Client: This site on an N-acetyltransferase from Latilactobacillus mixes aromatic and aliphatic side chains with acidic ones. How can a binder cover the greasy parts while giving the charged groups suitable partners?

The target: MQPKLVVDQHIHLQPVTEADAPALFQLVDQNRVNLDTWLPWVGDIESVADELGFLKYAQQQMANQELWMATIWDDHQLVGTIDVHNIDDLNRAGEVGYWLDEAFRGRGVMHRALAAIEQYAASELELDQLSIIAAHENVASQQVALKAGYRAVETVSGVTSVSHQPQDATRYQKQLGGM

The starting minibinder: MLTVEEAKELAKEKLGLSDEIVDVFVDSVLLEGVDFEDPEQVLNAFYEWRAYGGRPNLKKKKK

Co-folded model of the target and the binder:
């Protein structure tokens, strides 16, 4: 079991396990309308069992160092997830994904979680670079990347979904430096 | 070699996906070499697709 990552007095990240299935299903279920626009898989999570199947897969990928995925906690409330996927050991690079409960937007939660995962990626995953891919219509995700010091480096055609329609996206990239 | 329509029907059959989701999923992973007749490969591709935020694994897409 991987240890939690303490972000600050209020925020911590906890690597996912199968035990998270009920709470994560409930959080997805509470946020379907807001998440479905940007995350096309949301509509197929119809039960705790569906979420359990995914979490088993995620645990296996984490054990193989192909994924690091965590729940985000604000005090005692589960508020979202954040992950590093598409880990490329040869190029020492990875890609960050995330989503947040609508009720917890506008509090700097994602900004602080992202800063912590960047430190973890540099020190524990030994990565030099992270990317965030955001659809051109997903202004909120673009602002998360820009505020965190990522810069736009390319357009990626037709690889994202917005309301289940293919859309162009921008790859935002940040060099993590040392440590 | 399966047609796109056949791959979508198999994905719906094996995973129980809605029509809306199956189009996005299959179009995203079609060129990744998934054997849509193998339920385990289809399920793993679906989970990977989700882990990537509902996007293809670009390292597997080769032209």
């Amino acid at each position: 079991m991987q240890p939690k990552l303490v972000v600050d007095q209020h925020i911590h990240l906890q690597p996912v396990t199968e035990a998270d299935a009920p709470a994560l299903f409930q959080l997805v279920d509470q946020n379907r309308v807001n998440l479905d626009t940007w995350l096309p898989w949301v509509g197929d999570i119809e039960s705790v069992a569906d979420e359990l199947g995914f979490l088993k897969y995620a645990q296996q990928q984490m054990a193989n160092q192909e994924l690091w995925m965590a729940t985000i906690w604000d005090d005692h409330q589960l508020v979202g997830t954040i992950d590093v996927h598409n880990i490329d050991d040869l190029n020492r690079a990875g890609e960050v994904g995330y989503w947040l409960d609508e009720a917890f937007r506008g509090r700097g939660v994602m900004h602080r979680a992202l800063a912590a995962i960047e430190q973890y990626a540099a020190s524990e995953l030994e990565l030099d670079q992270l990317s965030i891919i955001a659809a051109h219509e997903n202004v909120a995700s673009q602002q998360v990347a820009l505020k965190a010091g990522y810069r736009a480096v390319e357009t990626v055609s037709g690889v994202t979904s917005v309301s289940h329609q293919p859309q162009d996206a921008t790859r935002y990239q940040k060099q993590l430096g040392g440590m | 070699m399966l047609t796109v329509e056949e791959a979508k029907e198999l994905a719906k059959e094996k995973l129980g996906l809605s029509d809306e989701i199956v189009d996005v999923f299959v179009d995203s992973v079609l060129l990744e070499g998934v054997d849509f007749e193998d339920p385990e490969q289809v399920l793993n591709a679906f989970y990977e697709w989700r882990a990537y935020g509902g996007r293809p694994n670009l390292k597997k897409k080769k032209k």

Consultant: We can examine that variant by variant. All structures and outcomes here are a model's predictions, and real binding may differ.

Client: Binder R50, in helix 3, lies against target W41 and F54 and forms a salt bridge with E51. What is the verdict on R50->E: tighter, looser or the same?

Consultant: Far looser, by prediction, with no reliable bound arrangement. Glutamate probably repels target E51 and is too short to cover the rings as arginine does. We keep the starting design.

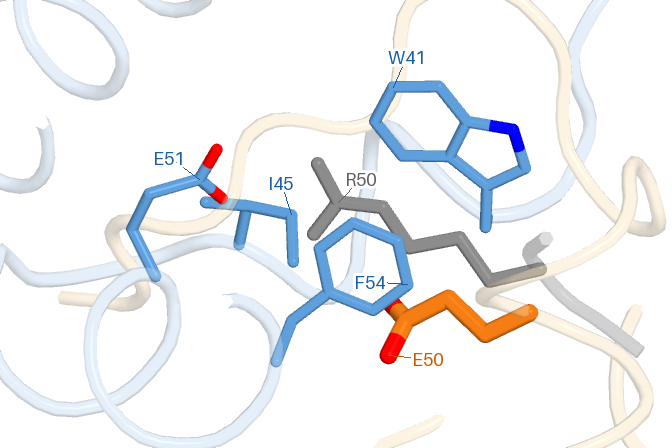
R50->E laid onto the earlier pose near target W41, E51 and F54, with the old side chain gray, the new one orange and target residues blue. These views use one predicted model apiece and draw its polar contacts as dashes; only those that persist from model to model count as bonds in the text.

Client: Binder loop residue G54 grazes target P40, W41 and V159. Should we expect G54->V to improve the binder?

Consultant: No, expect a large decline. The binder cannot be placed with confidence. A branched side chain may not fit, or the loop may need backbone angles that favor glycine. G54 stays.

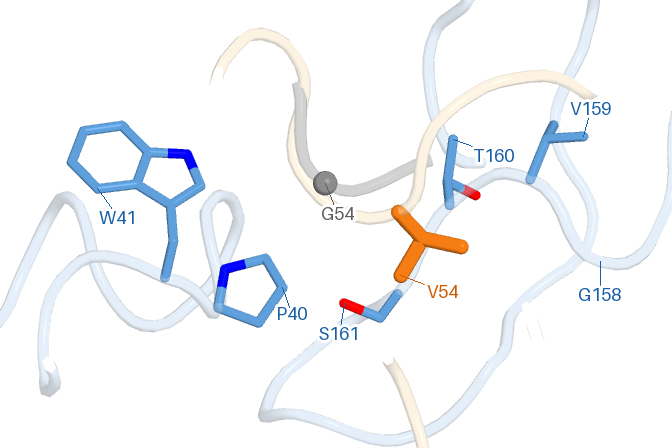
G54->V near target P40, W41 and V159.

Client: Binder S18, in a loop, brushes target D44, while binder E20, in helix 2, rests against target H164. Is S18->V + E20->R tolerated without loss of affinity?

Consultant: Yes, predicted affinity is about unchanged. V18 has no persistent contact, while R20 stays against target H164, hydrogen-bonds to it and forms a salt bridge with target D36. These polar links may only repay the cost of displacing water. Neither replacement is kept.

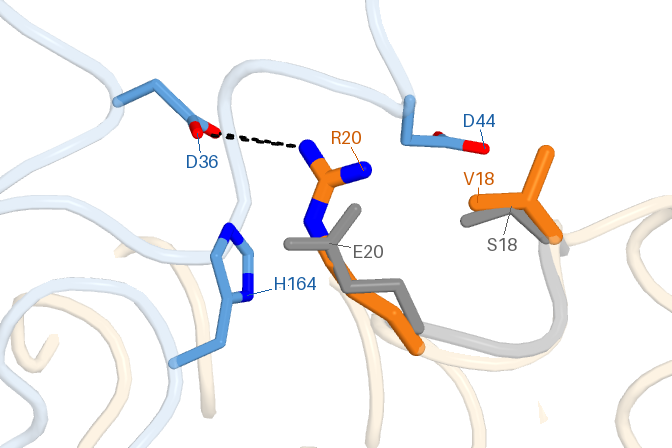
S18->V + E20->R with target D36, D44 and H164.

Client: Binder Y47, in helix 3, covers target G53, F54 and Y57. Binder R55, in a loop, pairs with target E95 and lies along I133, V159 and T160. How would Y47->H + R55->F change engagement?

Consultant: It greatly weakens modelled engagement, leaving no dependable pose, so we drop it. Histidine offers less hydrophobic surface, and phenylalanine cannot form a salt bridge. Either or both could be responsible.

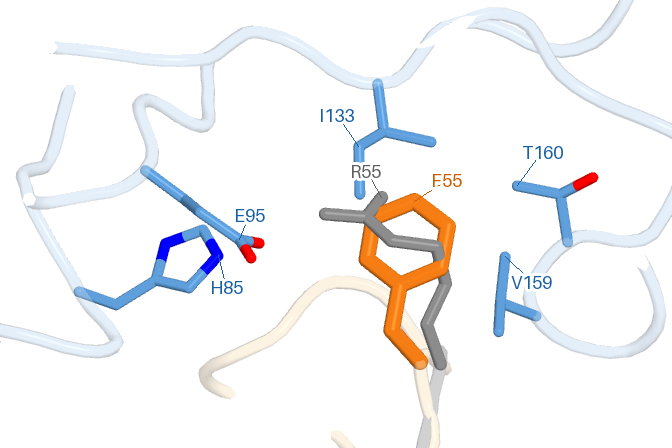
R55->F among target E95, I133, V159 and T160.

Client: What does K14->Y + R55->K do to the interaction? Binder K14, in helix 1, has no stable target contact, and R55 has the contacts just described.

Consultant: It is predicted to tighten it, making this the best design so far, and both replacements carry forward. Y14 also lacks a stable contact. K55 retains the salt bridge to target E95 and touches I133 and T160, but not V159. Lysine may fit the positive charge in more comfortably, though the contacts don't explain the gain and neither replacement can be credited alone.

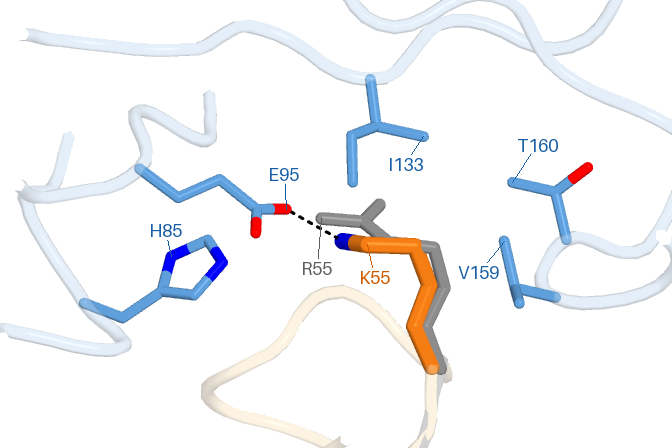
R55->K among target E95, I133, V159 and T160.

Client: Binder loop residue L17 touches target D44, and binder Y52, in helix 3, leans on target H85 and N86. Is L17->T + Y52->N tighter, looser or the same?

Consultant: About the same, as computed. Both residues keep their partners, with new hydrogen bonds from T17 to target D44 and from N52 to target N86, while binder K55 loses target T160. Polar gains may offset the reduced packing. The pair is not adopted.

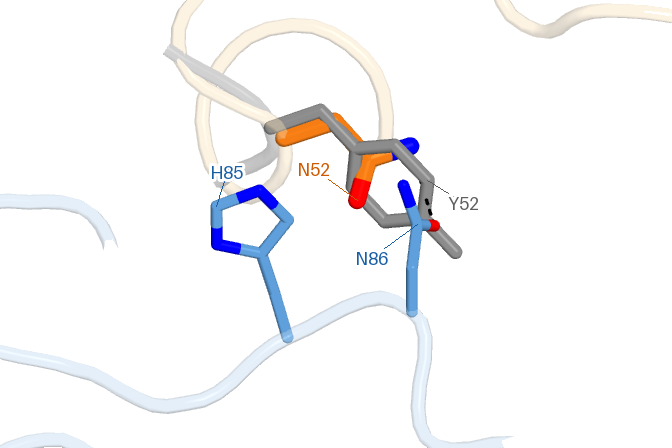
Y52->N beside target H85 and N86.

Client: In the best design so far, binder F46 in helix 3 sits against target D44. If we introduce F46->Y, should the binder improve?

Consultant: Yes, improvement is expected, and Y46 carries forward. It only skims target W41 and I45, but binder S18 gains hydrogen bonds to target D44, and binder E20 gains one to target H164. Binder I21 and R50 lose target G43 and I45, respectively. The benefit may be indirect, with the added hydroxyl nudging the interface toward better polar pairing.

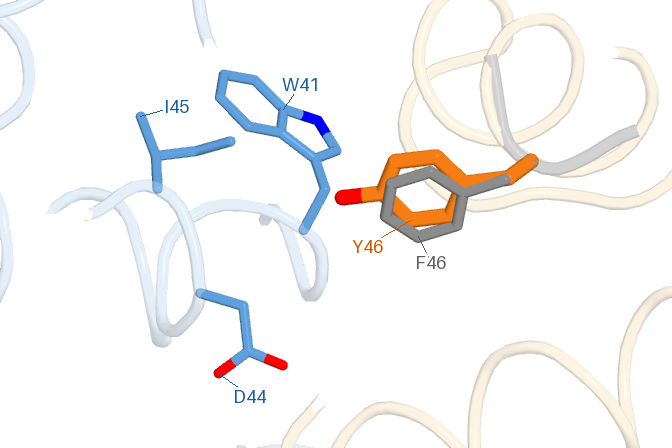
F46->Y near target W41, D44 and I45.

Client: Binder P39, in helix 3, has no lasting target contact, while Y52 lies against target H85 and N86. Is P39->E + Y52->N tolerated?

Consultant: No, predicted affinity falls, and the pair is set aside. E39 finds no steady partner, and N52 touches target H85 without N86. Binder K55 loses target T160 but hydrogen-bonds to H85, and binder L58 reaches target V156. Losing the tyrosine ring is a plausible cause, though this variant cannot separate the replacements.

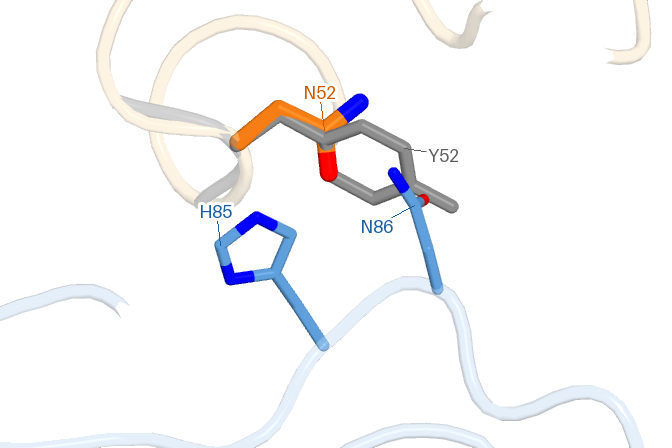
Y52->N with target H85 and N86.

Client: How would Y47->Q + R50->P alter engagement? Binder Y47 covers target G53, F54 and Y57, and binder R50 meets target W41, F54 and E51.

Consultant: Engagement is predicted to weaken sharply, and no trustworthy complex emerges. Glutamine removes an aromatic face, while proline removes the charge and may distort helix 3. Their shares of the damage are unknown, and we keep neither.

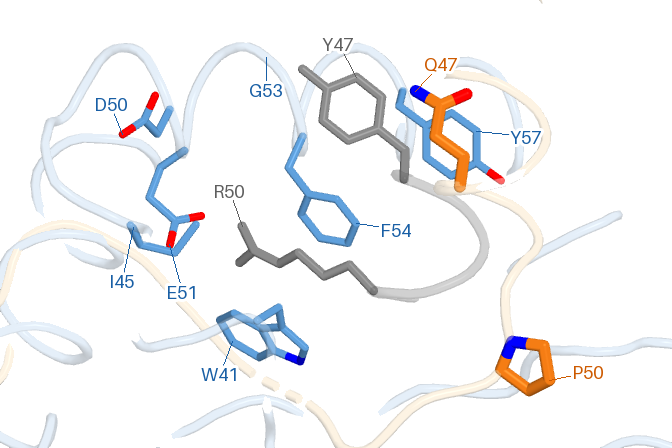
Y47->Q + R50->P laid onto the earlier pose near target W41, E51, G53, F54 and Y57.

Client: Binder E32 sits in a loop without a regular target partner. Say what E32->Y does to the interaction.

Consultant: Nothing notable; the modelled interaction holds. Y32 has no regular partner either, and target V159 merely switches from binder P56 to K55. The position seems too remote to matter much, and E32 stays.

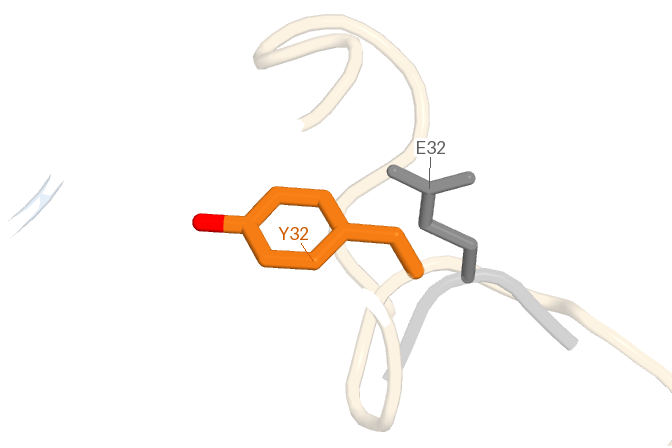
E32->Y, with no target residue close enough to draw.

Client: Binder V24, in helix 2, nestles against target P40 and H164. What is your verdict on V24->W?

Consultant: Much looser in the prediction. W24 keeps both partners and also reaches target S161, Q165 and P166. However, binder I21 trades target H164 for G43, and binder P56 loses target V159. The bulky ring probably pushes its neighbors out of position, so we retain valine.

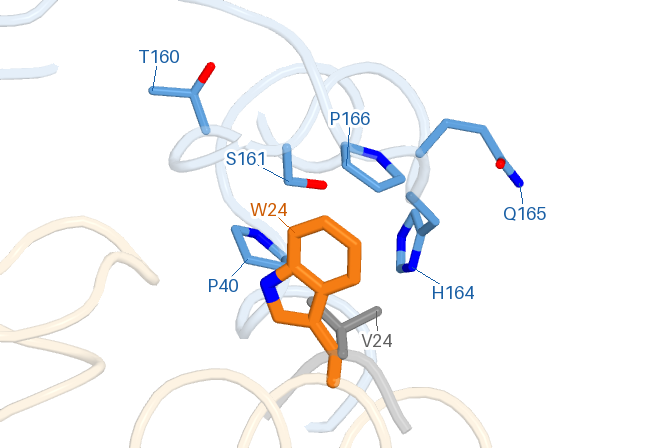
V24->W among target P40, S161, H164, Q165 and P166.

Client: Should we expect improvement from P39->E alone, at that binder position with no lasting target contact?

Consultant: No, expect no meaningful change. E39 again makes no steady contact and is not adopted. This suggests that the decline with P39->E + Y52->N comes from Y52->N, or from the combination.

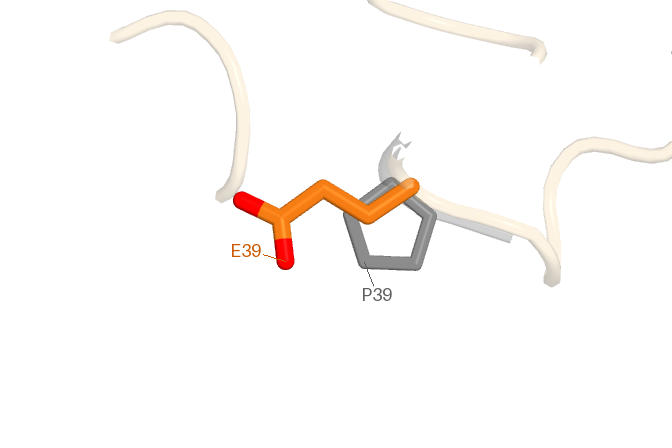
P39->E, with no target residue within drawing range.

Client: Binder L17 touches target D44, and binder E20 now both touches and hydrogen-bonds to target H164. Does affinity survive L17->Y + E20->R?

Consultant: No, computed affinity drops, so neither is kept. Y17 still meets target D44, and binder I21 gains target G43, but R20 touches target H164 without the hydrogen bond. That loss may matter, as may tyrosine's bulk. Since S18->V + E20->R is neutral in the starting design, arginine here is not necessarily harmful.

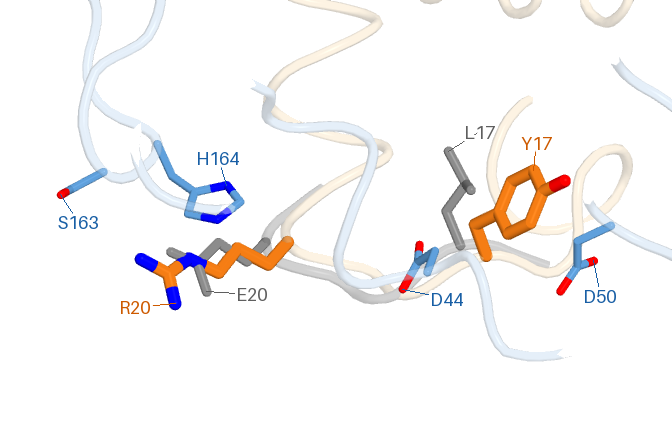
L17->Y + E20->R near target D44 and H164.

Client: Binder E48, in helix 3, makes only glancing contact with target Y57. How would E48->Y affect engagement?

Consultant: It weakens predicted engagement greatly. Y48 only brushes target Y57 and N86. Binder R50 gains target I45, and binder Y52 hydrogen-bonds to the backbone of target N86, but binder K59 loses its salt bridge to target D88. Glutamate may help position that loop, though the contacts hardly explain so large a drop. E48 stays.

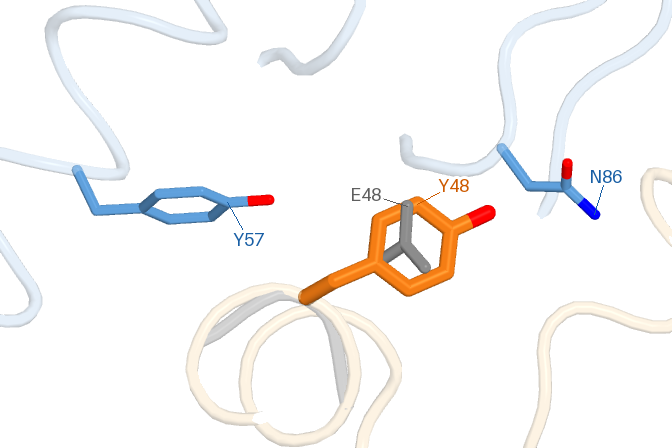
E48->Y beside target Y57 and N86.

Client: Binder W49, also in helix 3, spans target P40 and W41. What does W49->F do to the interaction?

Consultant: It is expected to loosen it severely. F49 reaches target P40 but not W41, and a new contact between binder R50 and target I45 does not compensate. Tryptophan's larger ring system seems necessary to cover both residues, so we keep it.

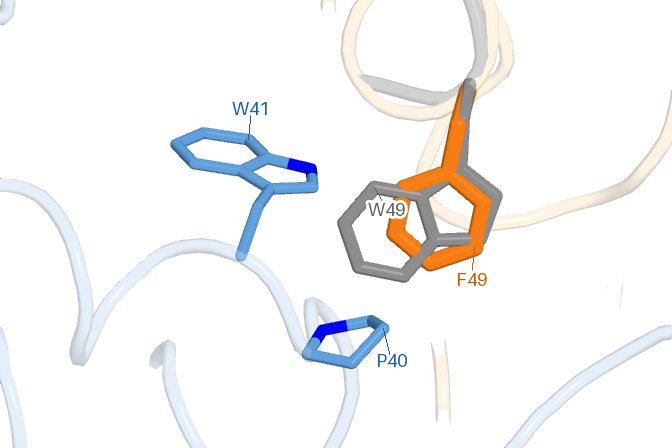
W49->F beside target P40 and W41.

Client: Binder Y47 lies across target G53, F54 and Y57. Is Y47->R tighter, looser or the same?

Consultant: Looser, according to the model, so tyrosine remains. R47 holds target G53 and Y57 but loses F54. Arginine's long chain can apparently replace only part of a ring's coverage on this target helix.

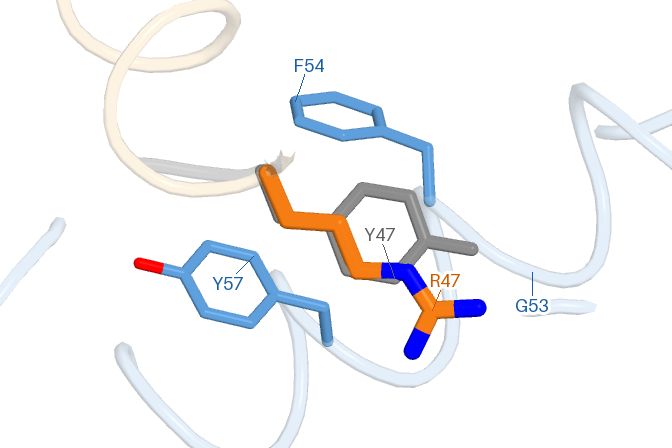
Y47->R against target G53, F54 and Y57.

Client: With Y46 in the binder, should we expect L17->T + Y52->N to improve it? L17 still touches target D44, and Y52 target H85 and N86.

Consultant: No, expect a decline. T17 touches and hydrogen-bonds to target D44, but N52 keeps only target H85. Binder Y46 also settles against target D44 with a hydrogen bond, and binder I21 gains target G43, while binder S18 and E20 lose their hydrogen bonds to the target. A pair that is neutral alongside F46 thus seems to disrupt the polar network that accompanies Y46. It is not kept.

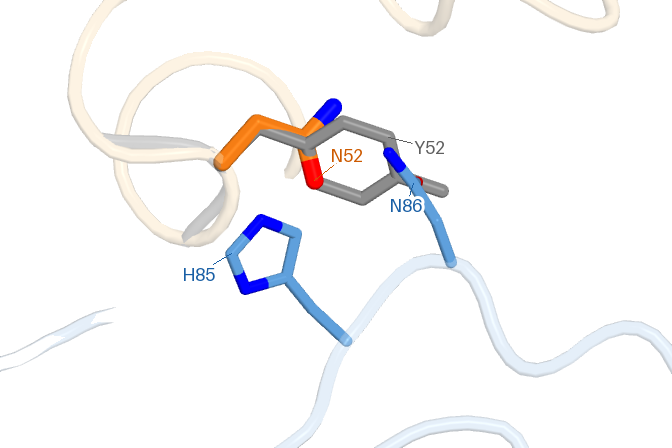
Y52->N next to target H85 and N86.

Client: Which design is best overall?

Consultant: The one carrying K14->Y + F46->Y + R55->K. It is predicted to be far better than the start, with a confidently modelled interface.

Its sequence: MLTVEEAKELAKEYLGLSDEIVDVFVDSVLLEGVDFEDPEQVLNAYYEWRAYGGKPNLKKKKK

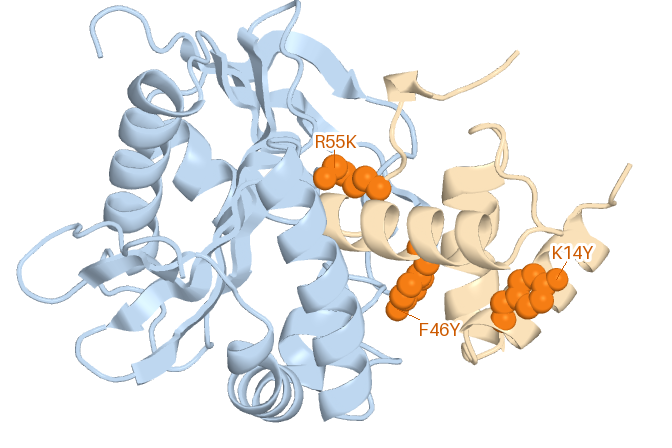
The whole final complex, with the target pale blue, the binder pale orange and the side chains that differ from the start as orange spheres.

Client: So what does this target want from a binder?

Consultant: The predictions favor broad aromatic side chains on binder helix 3: Y47 across target G53, F54 and Y57, W49 over target P40 and W41, and probably Y52 against target H85 and N86. They also favor positive charges facing the acids, with binder R50, K55 and K59 meeting target E51, E95 and D88, respectively.

Around that core, they favor compact residues at binder V24 and G54, and tyrosine at binder position 46, which comes with hydrogen bonds from S18 to target D44 and from E20 to target H164.

On the binder, they argue against reversing the charge of R50, shrinking W49, removing the ring of Y47, putting tyrosine in place of E48, or adding bulk at positions 24 and 54. Extra contacts alone do not ensure better predicted binding, so judge each replacement also by what it displaces elsewhere.